# Substitutions in a nanobody against a DUF982 protein

The target is a DUF982 domain-containing protein from the Rhizobium/Agrobacterium group.

Target sequence: MTDEKPWKRPLTIAIGSVKYVVKSARDAAWLLADKWPVLTGDAFVRALKACAAVMEGKRGGGHARQALIAAARDANLQIEG

Starting nanobody, numbered sequentially: QVQLVESGGGLVQAGGSLRLSCAVSGRTSNILNLGWFRQAPGKEREFVATIIVIVNLPLYADSVKGRFTISRDTAKNMVFLQMNSLKIEDTALYYCAVRVFSTTTGISNPANYNYWGQGTQVTVSS

Structure prediction before any mutation:
Amino acid sequence: MTDEKPWKRPLTIAIGSVKYVVKSARDAAWLLADKWPVLTGDAFVRALKACAAVMEGKRGGGHARQALIAAARDANLQIEG
Amino acid sequence: QVQLVESGGGLVQAGGSLRLSCAVSGRTSNILNLGWFRQAPGKEREFVATIIVIVNLPLYADSVKGRFTISRDTAKNMVFLQMNSLKIEDTALYYCAVRVFSTTTGISNPANYNYWGQGTQVTVSS
Repeated sequence: MTDEKPWKRPLTIAIGSVKYVVKSARDAAWLLADKWPVLTGDAFVRALKACAAVMEGKRGGGHARQALIAAARDANLQIEG
Repeated sequence: QVQLVESGGGLVQAGGSLRLSCAVSGRTSNILNLGWFRQAPGKEREFVATIIVIVNLPLYADSVKGRFTISRDTAKNMVFLQMNSLKIEDTALYYCAVRVFSTTTGISNPANYNYWGQGTQVTVSS
């Protein structure tokens, strides 16, 4: 069971040869922390901060979703969804 | 250049609680995350919990989520693992570990961690 409700529109992000389905800020935080190709850069840090804010109840789930899209684009990753 | 010393392990009955401590010393300025791994006899070392330093964000393995809480006392350079509702399968040698600057993520992979403590034993009995 996740810490928050799944997003209505999950994201699929390709990293290397693997496609990851991201349904929540928790999933996004895990993907950023465990699989992301870079550990620095403004978009990456903003995405982590957005996930933390959502998981703390300070922001809606869409905030983390939008920040993750921006981080994926900055990292030149394919996004679906 | 980072030294880690765990304490707080011991024998506890199932359903009980323990609090592990990790004293962190040395060069701490480029730590990316601090966390806990565990290794049961005959098994590989597995991820338990971490704190991502730049956002102070805790992340947990599914097997411990809701039961374990990781925390820091930055002023004292301490990391803690509060373990509640302990189960027999939590029996393991628990390691504190630190990852410093790296070009890759991978918080769950022990090979990505630069510094390790010696471990503290947690034994959960029925």

Every structure and binding outcome here is computed, and none has been measured.

## Leu59Lys

Binder Leu59, in CDR2, rests against target Ala29 and Trp30. Benchmarked against the starting design, our initial reference, the lysine variant ranks lower for predicted binding. Lysine keeps Trp30 and forms a salt bridge with target Asp34, but the pose shifts and binder Phe47 leaves Trp30. A positive charge may be unwelcome so near target Arg26.

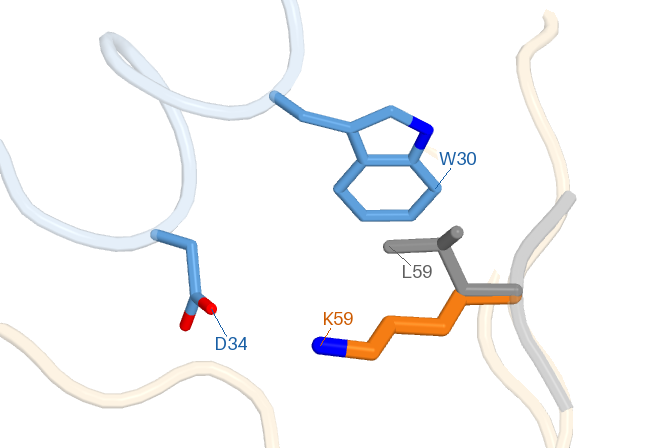
Leu59Lys with target Trp30 and Asp34, old binder overlaid on the new pose (old side chain gray, new orange, target blue). In every panel, a dashed line is a polar contact in that particular model; the discussion ignores those that don't recur across predictions.

## Ile52Val/Gly106Thr

Binder Ile52 (CDR2) contacts target Leu48, while Gly106 (CDR3) shares a backbone hydrogen bond with target Asp34. Predicted association is disfavored relative to the reference. Valine only grazes its neighbors, threonine touches Asp34 without the backbone bond, and binder Ser108 loses a bond to Asp34. Either substitution could be responsible.

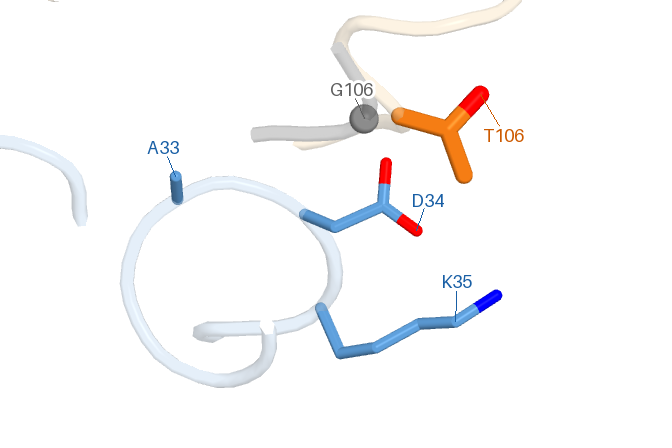
Gly106Thr with target Ala33, Asp34 and Lys35.

## Ser102Thr/Ser108Trp

In CDR3, Ser102 brushes target Leu39, and Ser108 hydrogen-bonds to target Asp34 through both backbone and side chain. With these substitutions, the reference is expected to remain by far the better binder. The variant cannot be placed reliably. Tryptophan may be too bulky beside Asp34, though the pair does not isolate it.

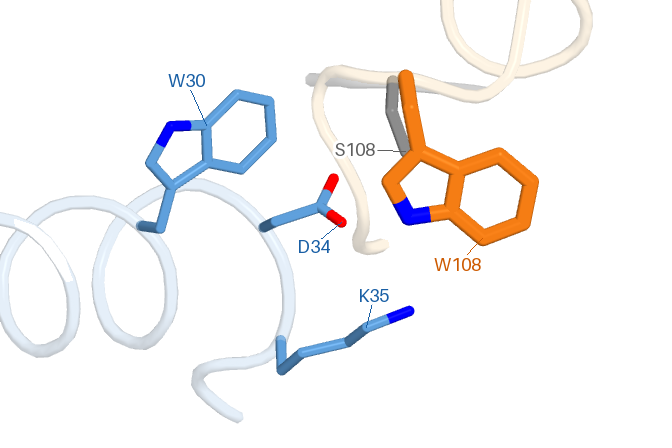
Ser108Trp overlaid on the earlier pose, with target Trp30, Asp34 and Lys35.

## Thr103Ser

Binder Thr103, in CDR3, lies at the interface's edge, skimming target Pro37 and Leu39. The variant is predicted to bind about as avidly as the reference, which is retained. Serine still skims Leu39, suggesting that the missing methyl group contributes little in this pose.

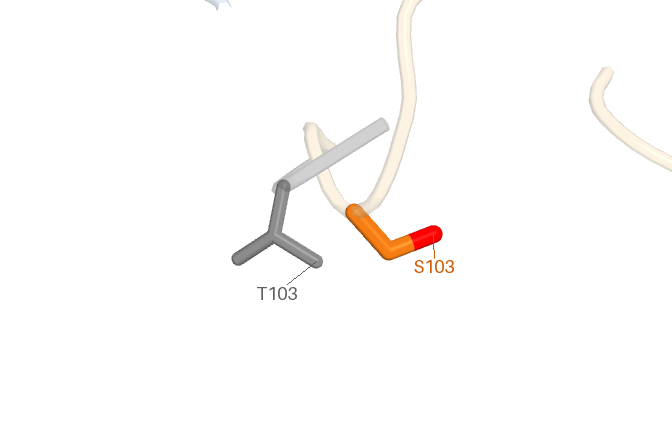
Thr103Ser, with no target residue close enough to draw.

## Leu32Met/Ile107Ser

Binder Leu32 (CDR1) has no consistent contact, whereas Ile107 (CDR3) lies against target Trp30, Ala33 and Asp34. The pair is predicted to weaken binding greatly. Methionine hardly reaches target Leu39, and serine gains hydrogen bonds to Ala33 but abandons Trp30. Losing nonpolar cover on that ring is a plausible cause.

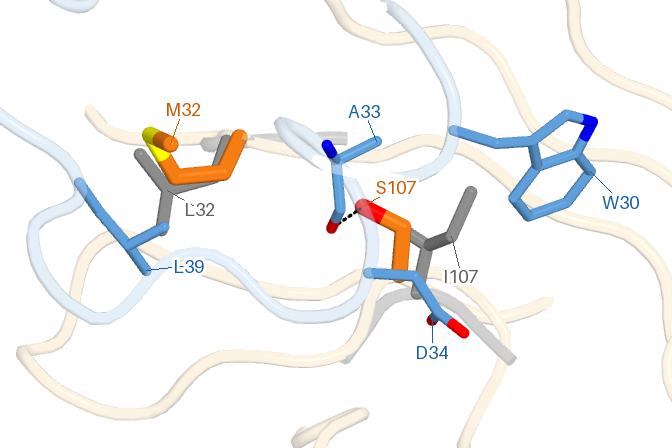
Ile107Ser and Leu32Met with target Trp30, Ala33, Asp34 and Leu39.

## Ser108Phe

This substitution removes the binder hydroxyl that bonds to target Asp34. Modelled binding is much looser. Phenylalanine contacts target Trp30 and Asp34, but binder Phe47 loses Trp30 and binder Asp62 loses its salt bridge to target Arg26. As with tryptophan, a large ring seems a poor replacement for a small hydrogen-bond donor.

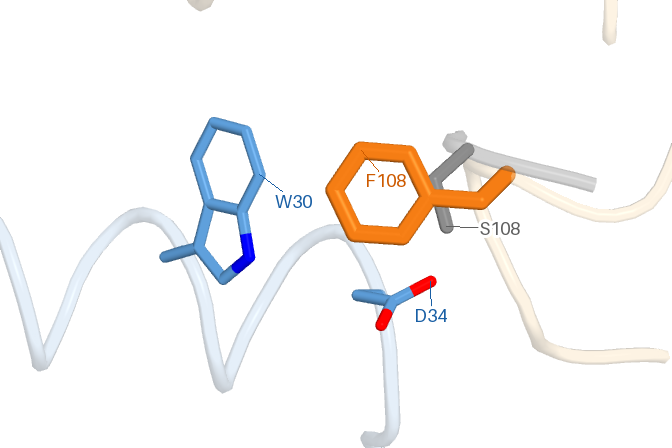
Ser108Phe with target Trp30 and Asp34.

## Leu57Asp/Ser102Gly

Binder Leu57 (CDR2) contacts target Ala52 and Met55, while Ser102 only brushes target Leu39. This variant ranks above the reference for predicted binding and replaces it.

The pose shifts. Aspartate forms a salt bridge with target Arg26 and a hydrogen bond with target Trp30, and glycine bonds backbone to backbone with Leu39. Binder Leu32 now reaches target Leu39 and Phe44. Charge pairing and added backbone freedom could both contribute.

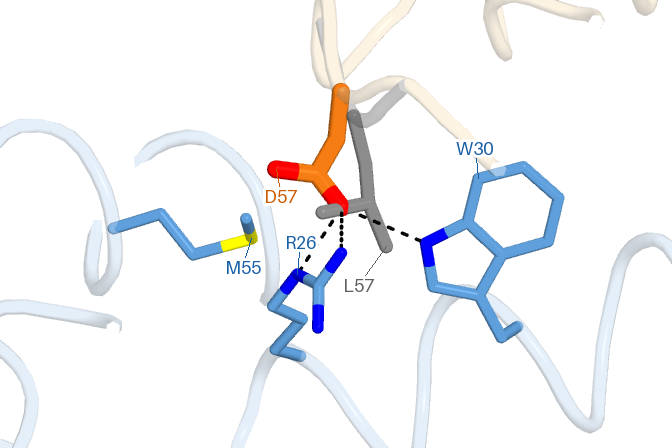
Leu57Asp with target Arg26, Trp30 and Met55, old binder overlaid on the new pose.

## Thr105Tyr

Binder Thr105 (CDR3) touches target Lys35 and Trp36 and hydrogen-bonds to the Trp36 backbone. With tyrosine, predicted association is less favorable than for the reference. Only the Lys35 contact survives, probably because tyrosine holds its hydroxyl too far out to make the same bond.

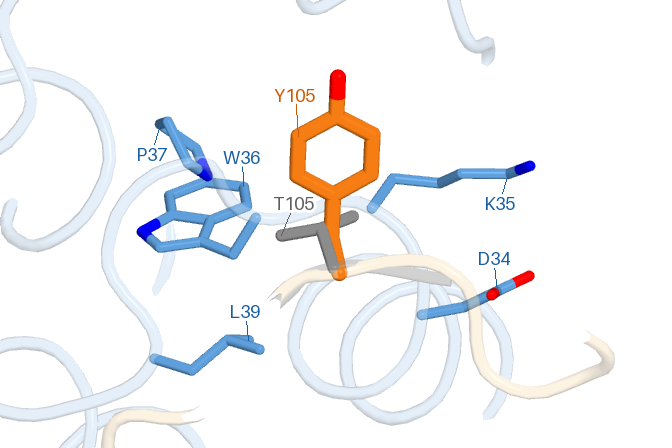
Thr105Tyr with target Asp34, Lys35, Trp36, Pro37 and Leu39.

## Thr50Ile/Ile52Phe

In the current pose, both CDR2 residues lie against target Trp30, and Ile52 also meets target Ala33. The reference is expected to outperform this variant by a wide margin. No reliable pose emerges. Enlarging both side chains may overcrowd the surface around Trp30.

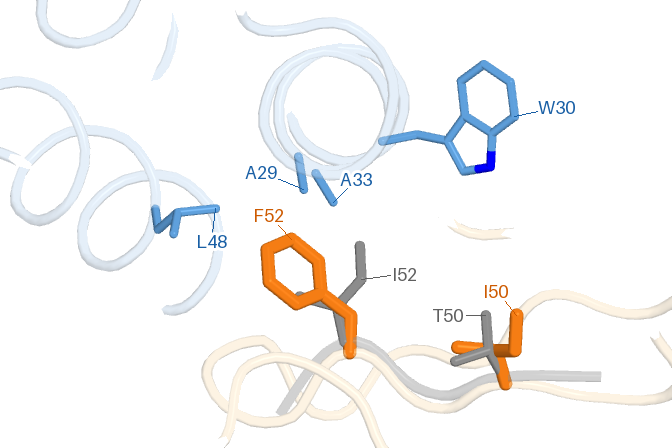
Ile52Phe and Thr50Ile with target Ala29, Trp30, Ala33 and Leu48.

## Ile107Tyr

Binder Ile107 contacts target Trp30 and Asp34, with a backbone hydrogen bond to the latter. The tyrosine variant is predicted to bind about as avidly as the reference and is not kept. The ring preserves both side-chain contacts, although hydrogen bonds at binder positions 105 and 107 disappear. Covering Trp30 may matter more than exact shape.

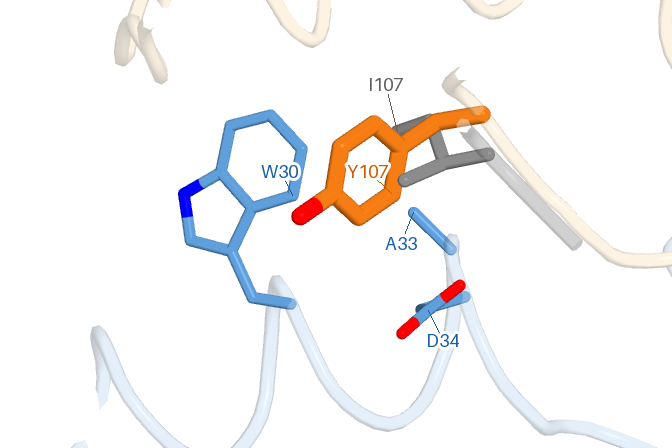
Ile107Tyr with target Trp30, Ala33 and Asp34.

## Leu32Phe/Thr105Val

Binder Leu32 sits against target Leu39 and Phe44, and Thr105 bonds to the backbone of target Trp36. Together, the substitutions are predicted to weaken binding. Phenylalanine adds target Ala33 and Leu48, but valine lacks a hydroxyl and makes only glancing contacts. The lost bond is a likely cause, consistent with Thr105Tyr.

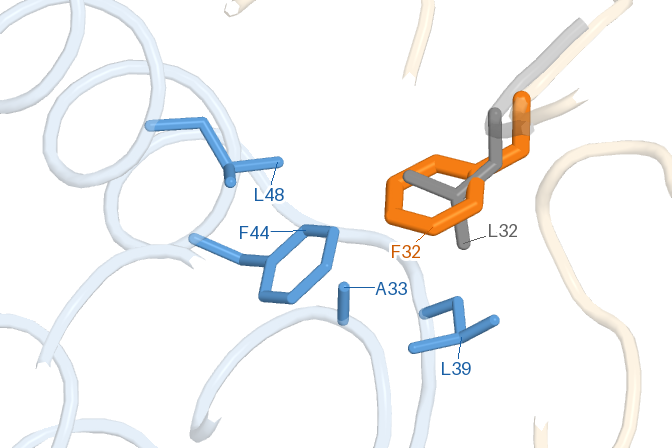
Leu32Phe with target Ala33, Leu39, Phe44 and Leu48.

## Leu59His/Ile107Val

Binder Leu59 and Ile107 both touch target Trp30. Modelled binding is about level with the reference, which stays. Histidine and valine preserve their predecessors' contacts, which probably explains the tolerance, though binder Leu32 loses target Phe44.

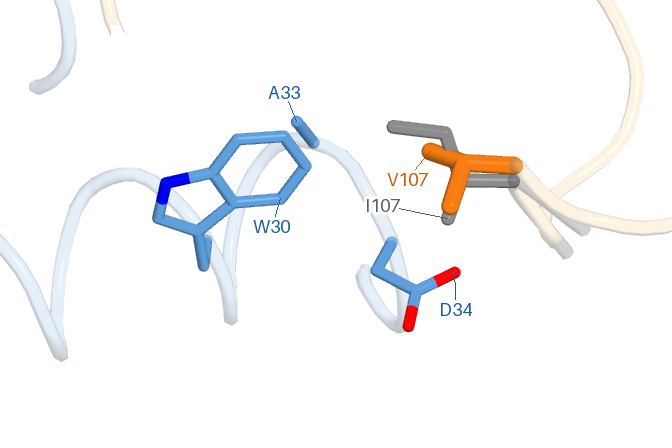
Ile107Val with target Trp30, Ala33 and Asp34.

## Ile52Arg/Gly106Arg

Binder Ile52 meets target Trp30 and Ala33, and Gly106 bonds to the backbone of target Asp34. The variant ranks far below the reference for predicted binding. Its placement is too uncertain to assign contacts. Long, charged side chains may fit neither the nonpolar patch nor the close backbone approach.

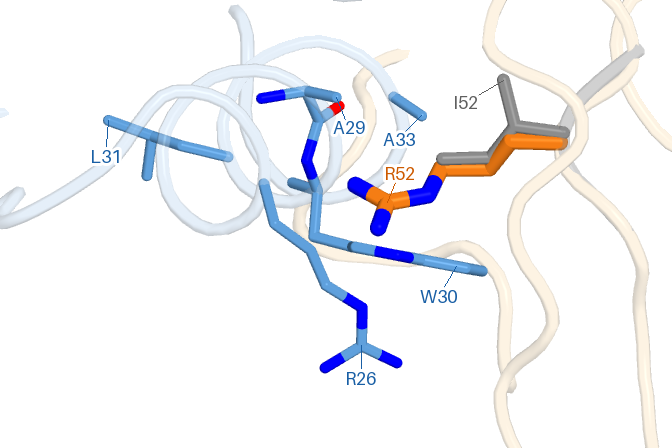
Ile52Arg overlaid on the earlier pose, with target Arg26, Ala29, Trp30, Leu31 and Ala33.

## Thr103Ser with Asp57 and Gly102 present

Binder Thr103 now only skims target Leu39. With serine, predicted association is favored, and this variant becomes the reference. Serine touches Leu39 just as lightly, but binder Phe101 gains target Val45. The effect may be indirect, through the shape of CDR3. Since this substitution was neutral earlier, its value appears to depend on context.

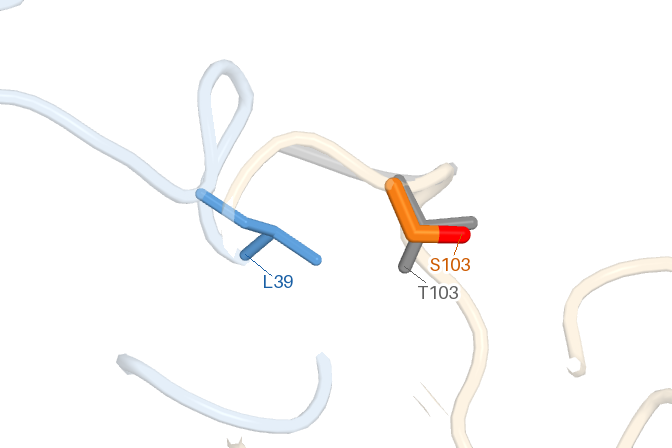
Thr103Ser with target Leu39.

## Val55Ser

Binder Val55 (CDR2) nestles among target Ala29, Cys51, Ala52 and Met55. The reference is expected to bind far better than the serine variant. Serine keeps only Ala52, while binder Thr50 loses target Trp30 and binder Pro58 loses its backbone bond to target Arg26. Valine apparently anchors CDR2 in a hydrophobic patch that a small polar group cannot fill.

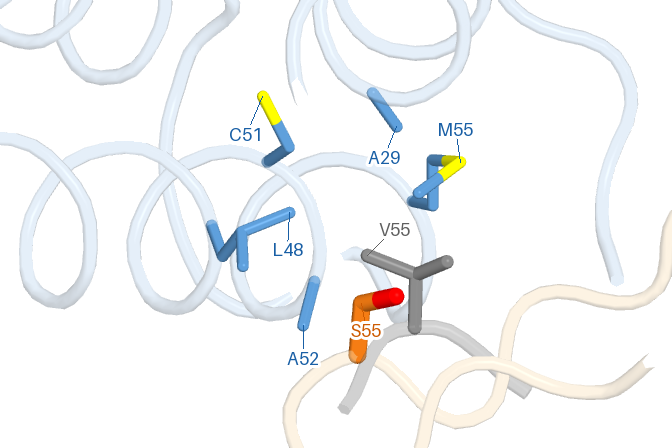
Val55Ser with target Ala29, Leu48, Cys51, Ala52 and Met55.

## Leu59Phe/Arg99Val

Binder Leu59 touches target Trp30, and Arg99 (CDR3) hydrogen-bonds to the backbone of target Ala33. The variant is predicted to bind much less avidly than the reference. Phenylalanine contacts target Arg26 and Trp30, but binder Thr50 and Ile52 lose Trp30, and valine cannot make arginine's bond. Crowding, the missing bond or both could outweigh the new CDR3 contacts.

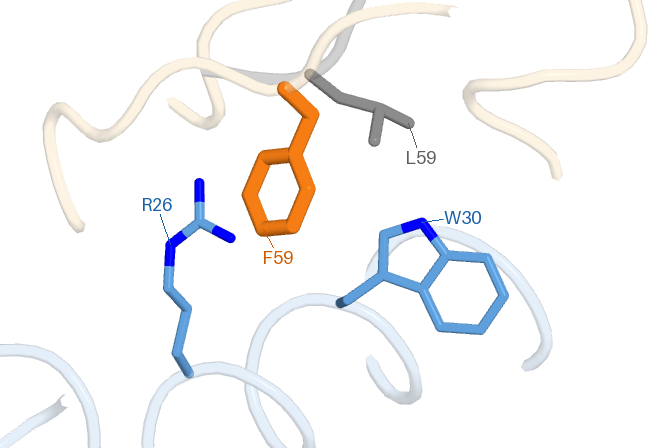
Leu59Phe with target Arg26 and Trp30.

## Asn56Asp/Ser103Arg

Binder Asn56 (CDR2) has no persistent contact, and Ser103 skims target Leu39. The pair is predicted to weaken binding. Neither new residue engages the target, while binder Leu32 loses target Phe44 and binder Phe101 loses target Val45. The contacts do not reveal which substitution causes this.

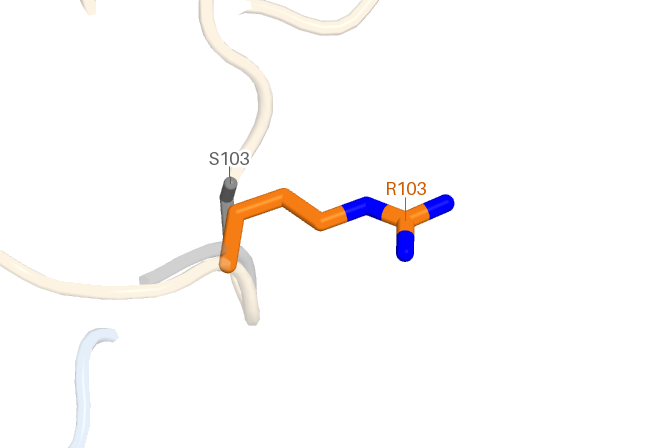
Ser103Arg, with no target residue close enough to draw.

## Ile54Leu/Leu59Glu

Binder Ile54 (CDR2) lies against target Leu48 and Lys49, and Leu59 against target Trp30. Modelled binding is tighter, and the variant becomes the reference. Leu54 keeps the same partners, while Glu59 retains Trp30 and adds a salt bridge to target Arg26. That bridge is an attractive explanation, given the opposite result with lysine, but neither substitution is tested alone.

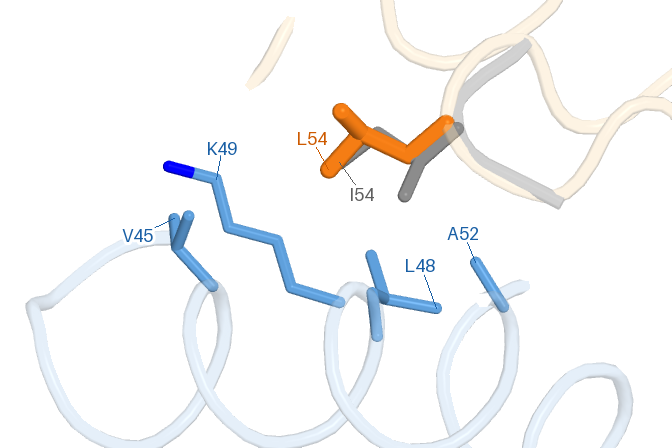
Ile54Leu with target Val45, Leu48, Lys49 and Ala52.

## What the target wants from a binder

The best design carries Ile54Leu/Leu57Asp/Leu59Glu/Ser102Gly/Thr103Ser. It has a confidently modelled interface and is predicted to bind far better than the start.

Final sequence: QVQLVESGGGLVQAGGSLRLSCAVSGRTSNILNLGWFRQAPGKEREFVATIIVLVNDPEYADSVKGRFTISRDTAKNMVFLQMNSLKIEDTALYYCAVRVFGSTTGISNPANYNYWGQGTQVTVSS

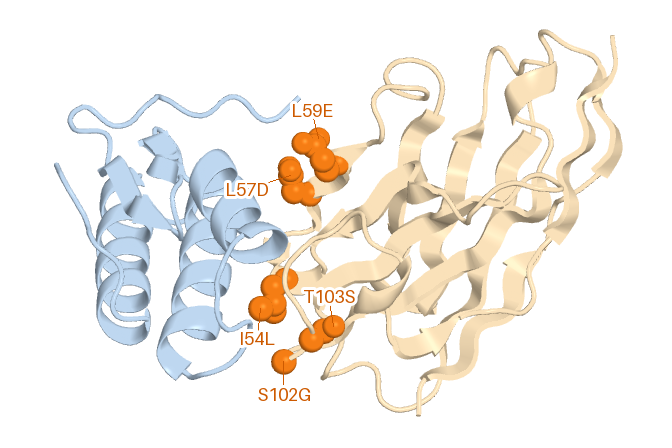
The final complex, with the target pale blue, the binder pale orange and substituted side chains as orange spheres.

The predictions favor acidic residues at binder positions 57 and 59, facing target Arg26, although each arrives with a second substitution. They also favor a close, largely nonpolar fit around target Trp30, supplied by binder Thr50, Ile52 and position 107, where isoleucine, valine or tyrosine serves. Binder Val55 needs its hydrophobic side chain against target Ala29, Ala52 and Met55. Binder Leu54 covers target Leu48, while binder Leu32 and Phe101 meet target Phe44.

Along target residues 33 to 39, the predictions favor hydrogen bonds from CDR3: Arg99 to Ala33, Gly106 and Ile107 to Asp34, Thr105 to Trp36, and Gly102 to Leu39. Small residues suit binder positions 102, 103, 105 and 106.

The substitutions to avoid are lysine at 59, serine at 55, tyrosine at 105 and, judging from the starting pose, a large ring at 108. Replacing Ile52 or Gly106, or putting serine at 107, also looks unfavorable, though that evidence comes only from paired substitutions.